The target is a lasso peptide biosynthesis PqqD family chaperone from Pseudomonas.

Target sequence: MSEITLSTHLSRVPDLIATEMDGDLVMMSIEKGQYFGIGGIGSRVWTLLETPMSIADLARIILQEYEVDEVTCQADLLTFAQDLLDHGVVRAS

Starting nanobody, numbered sequentially along the chain: QVQLQESGGGLVQAGGSLRLSCAASGSTSSINAMGWYRQAPGKEREQVAGIFRNGITYYADSVKGRFTISRDNDTVYLQMNSLKPEDTAVYYCAAYLRVRGGFKELPEYWGQGTQVTVSS

Structure prediction before any mutation:
């Protein structure tokens, strides 16, 4: 299990195909055969990762755009980022 | 429930062409993507090509420029040109249903498979 922090930078792995369907983001990893969907604030986070970003910077943007509690937002982003990392759809640095 | 029925496999000489079809029936409005996997003897099943409901297509590097996926309503086609002996495999149609957050490692529905054999 990788440990990540708010200072961890995330970037998308290459060769993911992503498209919007019914307000959700749907993605396919051709190489891995993984298929997944991301909705809600998660889809906005994925869009922001078009360029590599720290989890802290992601949180800052989400807090500006959504009415969410800061501590909850940071915790949820760490959990979400860990899920993306565990499934190999992002890289950490 | 979704049922997938493949057709169009067969024996062809290297350099030839085949067109595979996959007709989906049942609860097809829930399908977000359909595509093709293949499995050659002694190898792992691999994704070949697919098409999302909105028309976006994707291809494995090994088939780019030679294979074309398309869709007409609930039927998906794979046009396979410039076939090589290494394309020999059982080809499976697969369907991915709508997801509401989360990961799916495999398609939810599979066809029975159709054999493609490319002789040298």
């Amino acid at each position: 299990m990788s440990e990540i922090t708010l200072s961890t930078h995330l970037s998308r792995v290459p060769d993911l195909i992503a498209t919007e369907m019914d307000g959700d983001l749907v993605m396919m990893s051709i190489e891995k055969g993984q298929y997944f969907g991301i909705g809600g604030i998660g889809s906005r986070v994925w869009t922001l990762l078009e360029t590599p970003m720290s989890i802290a910077d992601l949180a800052r943007i989400i807090l500006q755009e959504y009415e969410v509690d800061e501590v909850t937002c940071q915790a949820d982003l760490l959990t979400f980022a860990q899920d993306l990392l565990d499934h190999g759809v992002v890289r950490a640095s | 429930q979704v049922q997938l029925q493949e057709s169009g496999g067969g024996l062809v000489q290297a350099g030839g062409s085949l067109r595979l079809s996959c007709a989906a029936s049942g609860s097809t409005s829930s399908i977000n993507a359909m595509g093709w996997y293949r499995q050659a003897p002694g190898k792992e099943r691999e994704q070949v090509a697919g098409i999302f409901r909105n028309g976006i297509t994707y291809y494995a590097d090994s088939v780019k420029g030679r294979f074309t996926i398309s869709r007409d309503n609930d039927t998906v086609y794979l046009q396979m040109n410039s076939l090589k002996p290494e394309d020999t495999a059982v080809y499976y149609c697969a369907a991915y249903l709508r997801v509401r957050g989360g990961f799916k490692e495999l398609p939810e529905y599979w066809g029975q498979g159709t054999q493609v054999t490319v002789s040298s």

All structures and binding effects described here are predicted by computation, and none is measured.

## Variant 1: F52Y and F103Y

Two binder phenylalanines become tyrosines. F52, in CDR2, rests on target T19, M21 and V26, and F103, in CDR3, on target F36, H87 and V89. The variant is predicted to bind far more weakly than the starting design, which remains the reference. No reliable pose emerges. Burying a hydroxyl may be costly on either largely nonpolar patch.

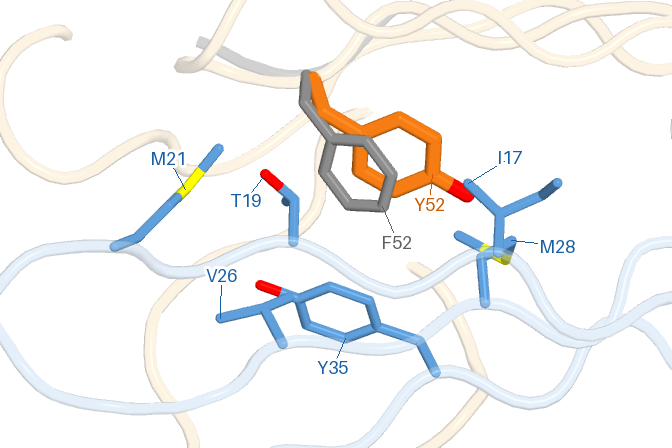
F52Y overlaid on the reference pose, with the old side chain gray, the new one orange and target residues, including T19, M21 and V26, blue. Dashes in these pictures mark polar contacts in a single prediction; the text goes by what most predictions agree on, which may be fewer bonds.

## Variant 2: Y58H and E105R

Y58, in CDR2, lies against target I17, M28 and I30, while E105, in CDR3, touches and hydrogen-bonds to target Q34. The predicted effect is positive, and this variant becomes the reference.

The pose shifts. H58 keeps I17 and M28 but trades I30 for packing and a hydrogen bond with target Y35, and R105 lies along target Q34 and F36. Binder A33 and Q47 also engage Y35, and binder Y37 bonds to the backbone of target G33, while some earlier contacts lapse, including binder N32's bond to Y35. The gain may come from this broad reseating and cannot be assigned to either substitution.

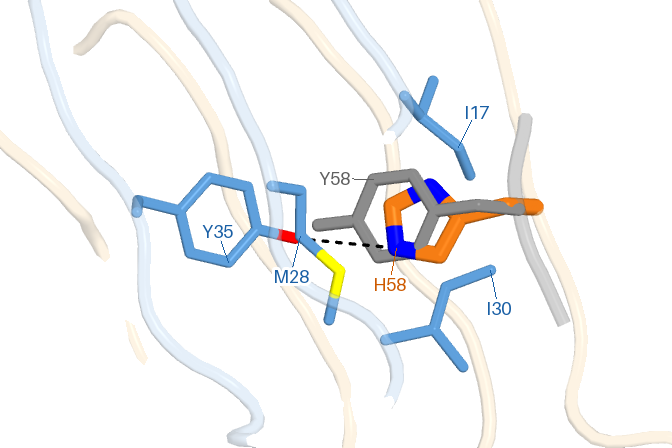
Y58H beside target I17, M28, I30 and Y35.

## Variant 3: G50E and R53G

Both substitutions fall in CDR2, where G50 grazes target Y35, and R53 leans on target M21 and forms a salt bridge with target D22. By the score, the variant is far inferior to the reference. It cannot be placed with confidence. Glycine cannot keep the salt bridge, and glutamate may crowd Y35.

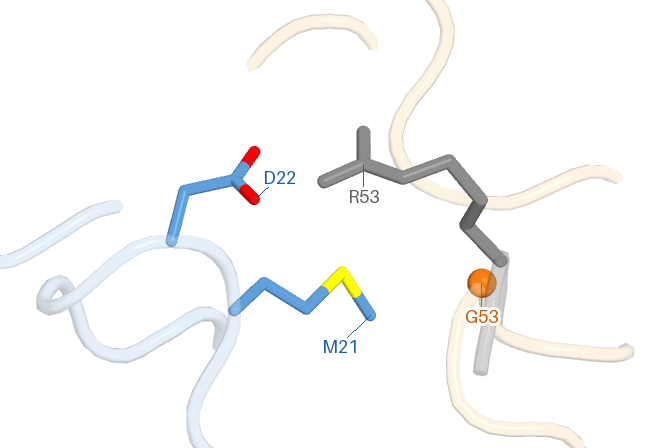
R53G overlaid on the reference pose, near target M21 and D22.

## Variant 4: H58F and L106R

H58 contacts target I17, M28 and Y35, hydrogen-bonding to the last. L106, in CDR3, pairs its backbone with that of Y35 and packs against target Y35 and F36. Predicted binding is much weaker. F58 touches I17, M28 and I30 but loses Y35, and R106 finds no lasting partner. Losing the leucine's hold on the target strand is a plausible cause, though position 58 may contribute.

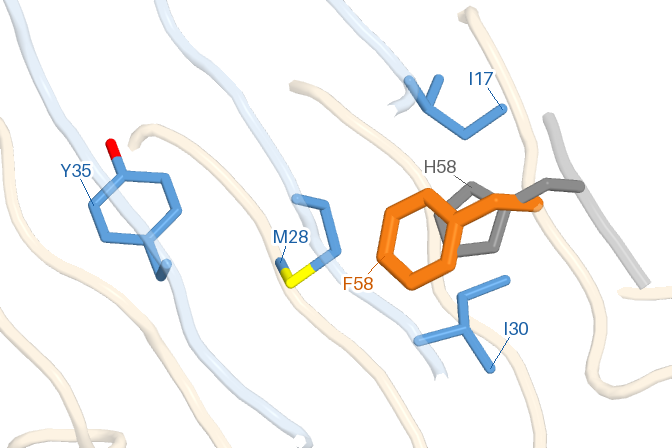
H58F among target I17, M28, I30 and Y35.

## Variant 5: R53F and G101F

Phenylalanine replaces both R53, the partner of target M21 and D22, and CDR3's G101, which just brushes target G39. The predicted effect is strongly negative. Neither ring makes more than a glancing contact, the salt bridge disappears, and binder F52 loses M21. The added bulk apparently offers nothing in return for the ion pair.

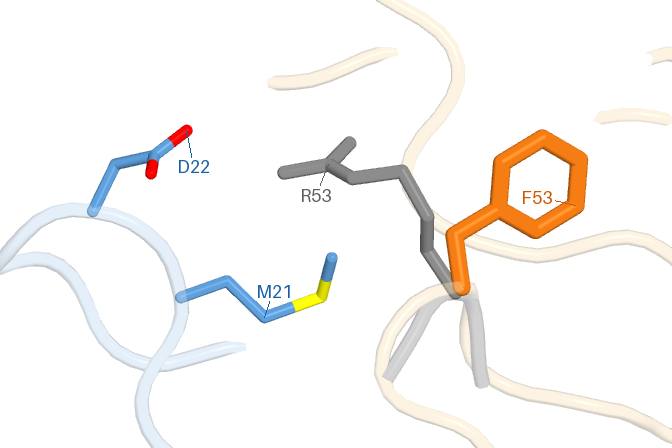
R53F next to target M21 and D22.

## Variant 6: F52V and R53S

In the reference, F52 spreads across target I17, T19, M21, V26 and Y35, beside R53's bridge to target D22. With both residues shortened, the variant is predicted to bind more weakly. V52 reaches only T19, and S53 keeps M21 without the bridge. A new hydrogen bond from binder N54 to the backbone of target E20 seems too little to compensate.

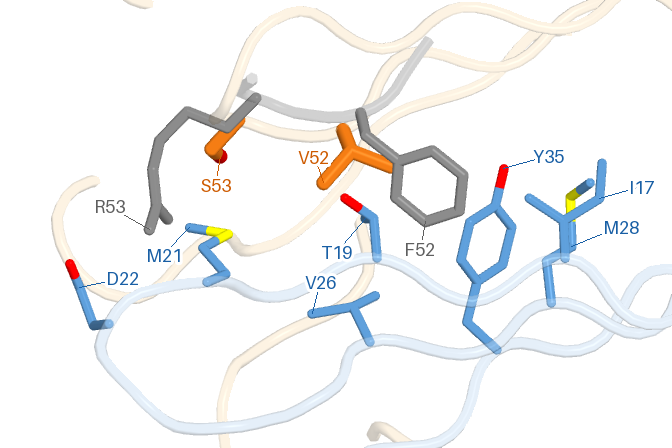
F52V and R53S with target I17, T19, M21, D22, V26 and Y35.

## Variant 7: N32D and H58W

N32, in CDR1, sits against target M21 and V26, and H58 against target I17, M28 and Y35. The pair is superior by the score and is carried forward in a new reference.

D32 keeps the asparagine's contacts. W58 gives up the hydrogen bond to Y35 and covers target I17, M28 and I30, while binder Q47 gains packing against Y35. Phenylalanine reaches the same residues in variant 4, but the larger indole may cover this nonpolar patch more fully. The new charge at position 32 could also matter.

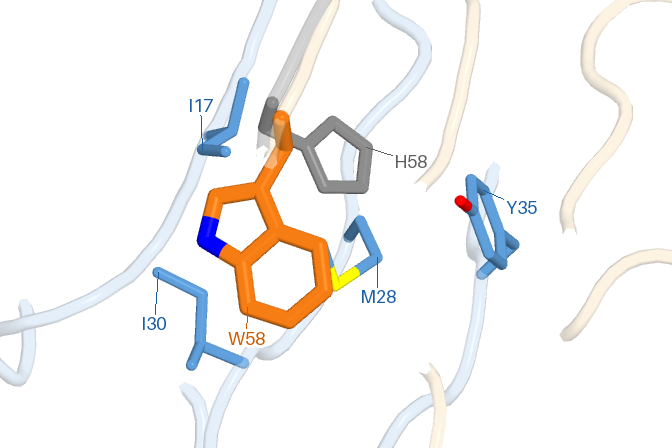
H58W with target I17, M28, I30 and Y35.

## Variant 8: Y96R and F103L

Within CDR3, Y96 meets target Y35, and F103 occupies a pocket formed by target F36, I38, F80, D83, L84, H87 and V89. Much weaker binding is predicted. R96 still touches Y35 and L103 loses only V89, so the contacts hardly explain so large a drop. Aromatic rings may fit one or both sites more closely.

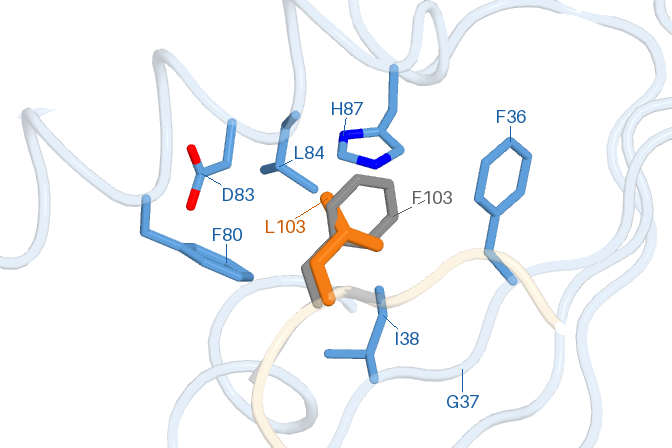
F103L amid target F36, I38, F80, D83, L84 and H87.

## Variant 9: R53N and L106F

R53 supplies a salt bridge to target D22, and L106 lies on target Y35 and F36. This variant is inferior by the score. F106 keeps the backbone bond to Y35 and extends to target V26 and G37, but N53 retains only target M21, and binder D32 and Q47 lose packing on V26 and Y35, respectively. The missing charge or the disturbed neighbors may outweigh the ring's extra reach.

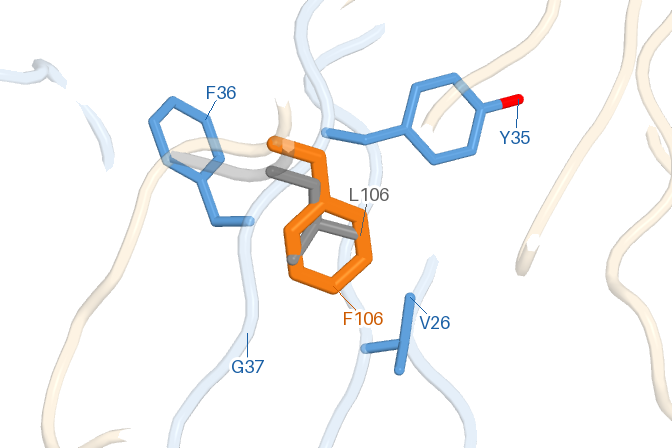
L106F alongside target V26, Y35, F36 and G37.

## Variant 10: R105Y and L106I

These adjacent binder residues follow one target strand, R105 touching its Q34 and F36, and L106 its Y35 and F36. The substitutions have a large negative predicted effect. With no dependable pose, the cause is uncertain. The lost charge may matter, or isoleucine's branch near the backbone may fit poorly.

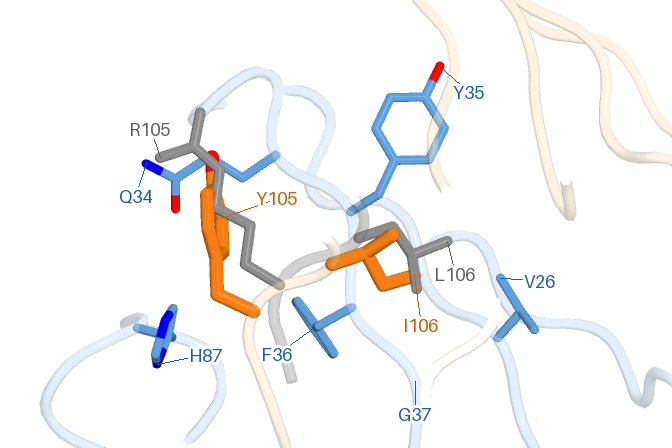
R105Y and L106I near target Q34, Y35, F36 and H87.

## Variant 11: L106V

Only L106 changes, the residue that bonds to the backbone of target Y35 and packs against Y35 and F36. The variant is predicted to bind far more weakly. V106 keeps those contacts, but binder Q47 moves from Y35 to target M28, S29 and I30, and binder I56 leaves target T19. A shorter, β-branched side chain may seat the nanobody differently, which would also fit the isoleucine result.

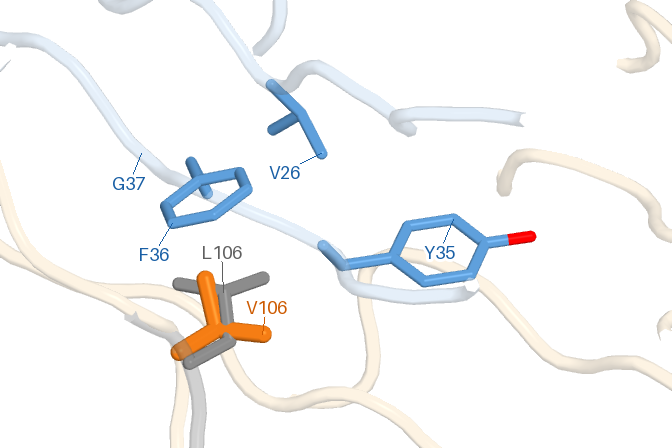
L106V beside target V26, Y35, F36 and G37.

## Variant 12: G101H and K104T

G101 skims target G39, and K104 makes a backbone hydrogen bond with target G37. Predicted binding is essentially unchanged, and the reference stays. H101 has no persistent contact, T104 preserves the bond, and binder R100 gains contact with target D24. The tolerance at 104 probably reflects an interaction made through the main chain.

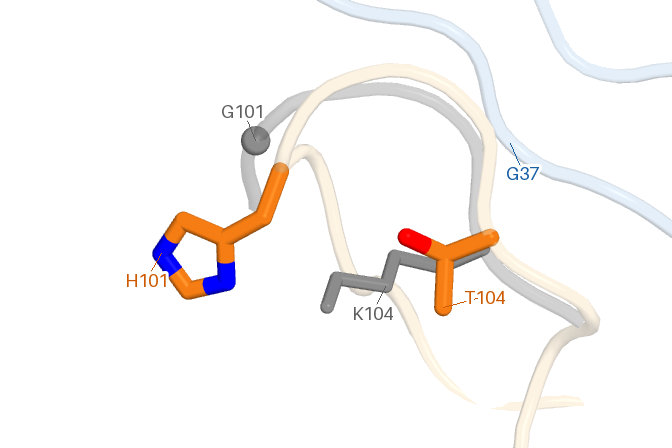
K104T and G101H with target G37.

## Variant 13: A33K and R98I

A33, in CDR1, is tucked against target Y35, while R98, in CDR3, forms another salt bridge to target D22. The result is far inferior by the score, and the model yields no trustworthy pose. Lysine may be too long for the alanine's space, and isoleucine cannot pair with a carboxylate; either could be responsible.

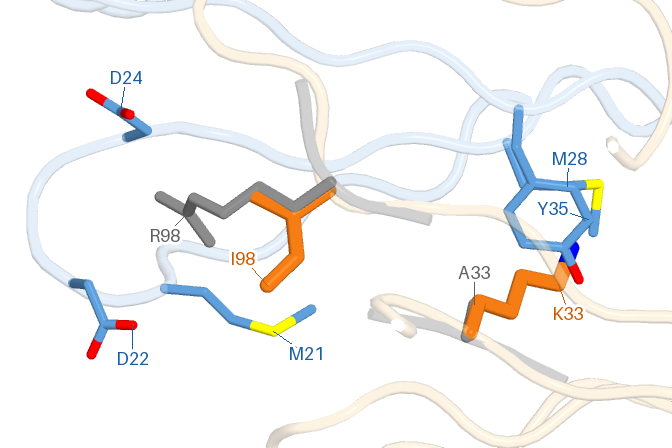
A33K and R98I overlaid on the reference pose, near target D22, D24 and Y35.

## Variant 14: F52K

Lysine replaces the binder ring that spans target I17, T19, M21, V26 and Y35. The predicted effect is sharply negative. No convincing arrangement of the complex appears. A flexible, charged chain is probably a poor cover for this mostly hydrophobic surface.

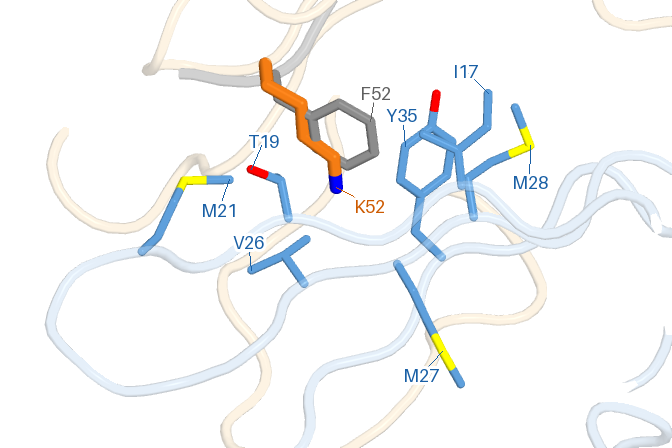
F52K overlaid on the reference pose, with target I17, T19, M21, V26 and Y35.

## Variant 15: G102V

G102, in CDR3, bonds through its backbone to that of target G39. With valine here, the nanobody is predicted to bind more tightly and becomes the reference. V102 keeps the bond and adds packing against target F80, while binder G101 gains its own backbone bond to G39. Valine likely fills unused nonpolar space, and it may also steady the loop in an extended shape.

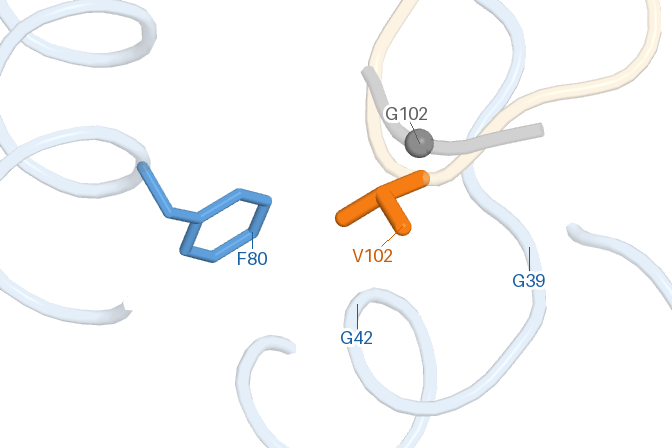
G102V with target G39, G42 and F80.

## Variant 16: M34G

Binder M34, in CDR1, makes only marginal contact with target Y35. The predicted effect of removing its side chain is neutral, and the substitution is not kept. G34 is equally peripheral, suggesting that the methionine adds little to recognition, whatever it does for the nanobody's fold.

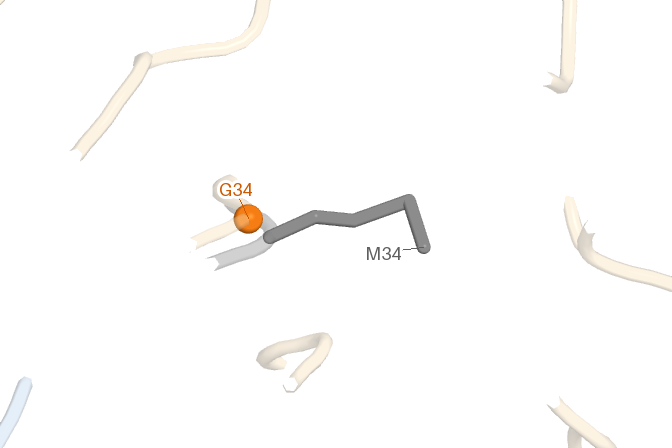
M34G, with no target residue near enough to draw.

## Variant 17: D32E and F103P

D32 touches target M21 and V26, and F103 sits in the pocket that includes target F36, L84 and H87. By the score, this variant is greatly inferior. Its pose is unresolved. Proline removes the ring and restricts the backbone between residues that bond to the target, a likely cause, although the longer glutamate cannot be excluded.

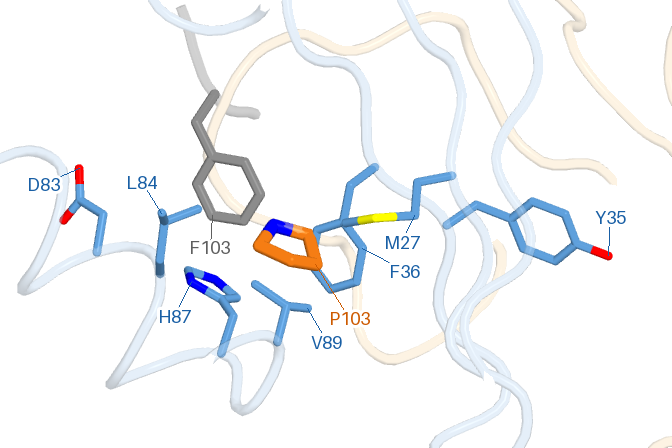
F103P overlaid on the reference pose, among target F36, D83, L84, H87 and V89.

## Variant 18: F52I

Isoleucine replaces F52 over target I17, T19, M21, V26 and Y35. Predicted binding is far weaker, and no reliable pose is found. Hydrophobicity alone seems insufficient here; the site probably suits the flat, broad shape of phenylalanine.

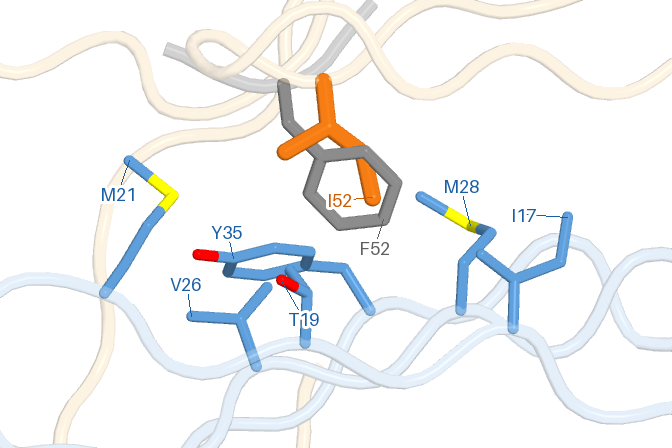
F52I with target I17, T19, M21, V26 and Y35.

## The resulting design

The best design is variant 15, which carries N32D, Y58W, G102V and E105R. It is predicted to bind far more tightly than the starting nanobody, through a confidently modelled interface.

Final sequence: QVQLQESGGGLVQAGGSLRLSCAASGSTSSIDAMGWYRQAPGKEREQVAGIFRNGITWYADSVKGRFTISRDNDTVYLQMNSLKPEDTAVYYCAAYLRVRGVFKRLPEYWGQGTQVTVSS

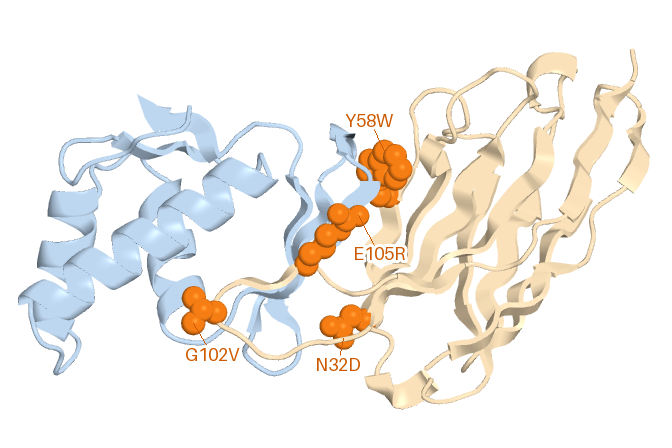
The final complex, with the target pale blue, the binder pale orange and side chains that differ from the start as orange spheres.

## What the target wants

The predictions favor a CDR3 whose backbone pairs with target Y35, G37 and G39. Along it, they favor valine at 102 against target F80, phenylalanine at 103 in the pocket between strand and helix, and leucine at 106 over target Y35 and F36. In CDR2, they favor phenylalanine at 52 across the patch around target M21 and V26. Tryptophan at 58, aspartate at 32 and arginine at 105 belong to improved designs, but each arrives with a second substitution. Arginines at 53 and 98 appear to suit target D22, again on evidence from paired changes.

The clearest things to avoid are lysine or isoleucine at 52 and valine at 106. Paired substitutions also caution against replacing F103, removing either salt bridge to D22, or placing charged side chains at binder positions 33, 50, 96 and 106 around target Y35. Positions 34, 101 and 104, whose side chains contribute little contact, tolerate some change without predicted gain.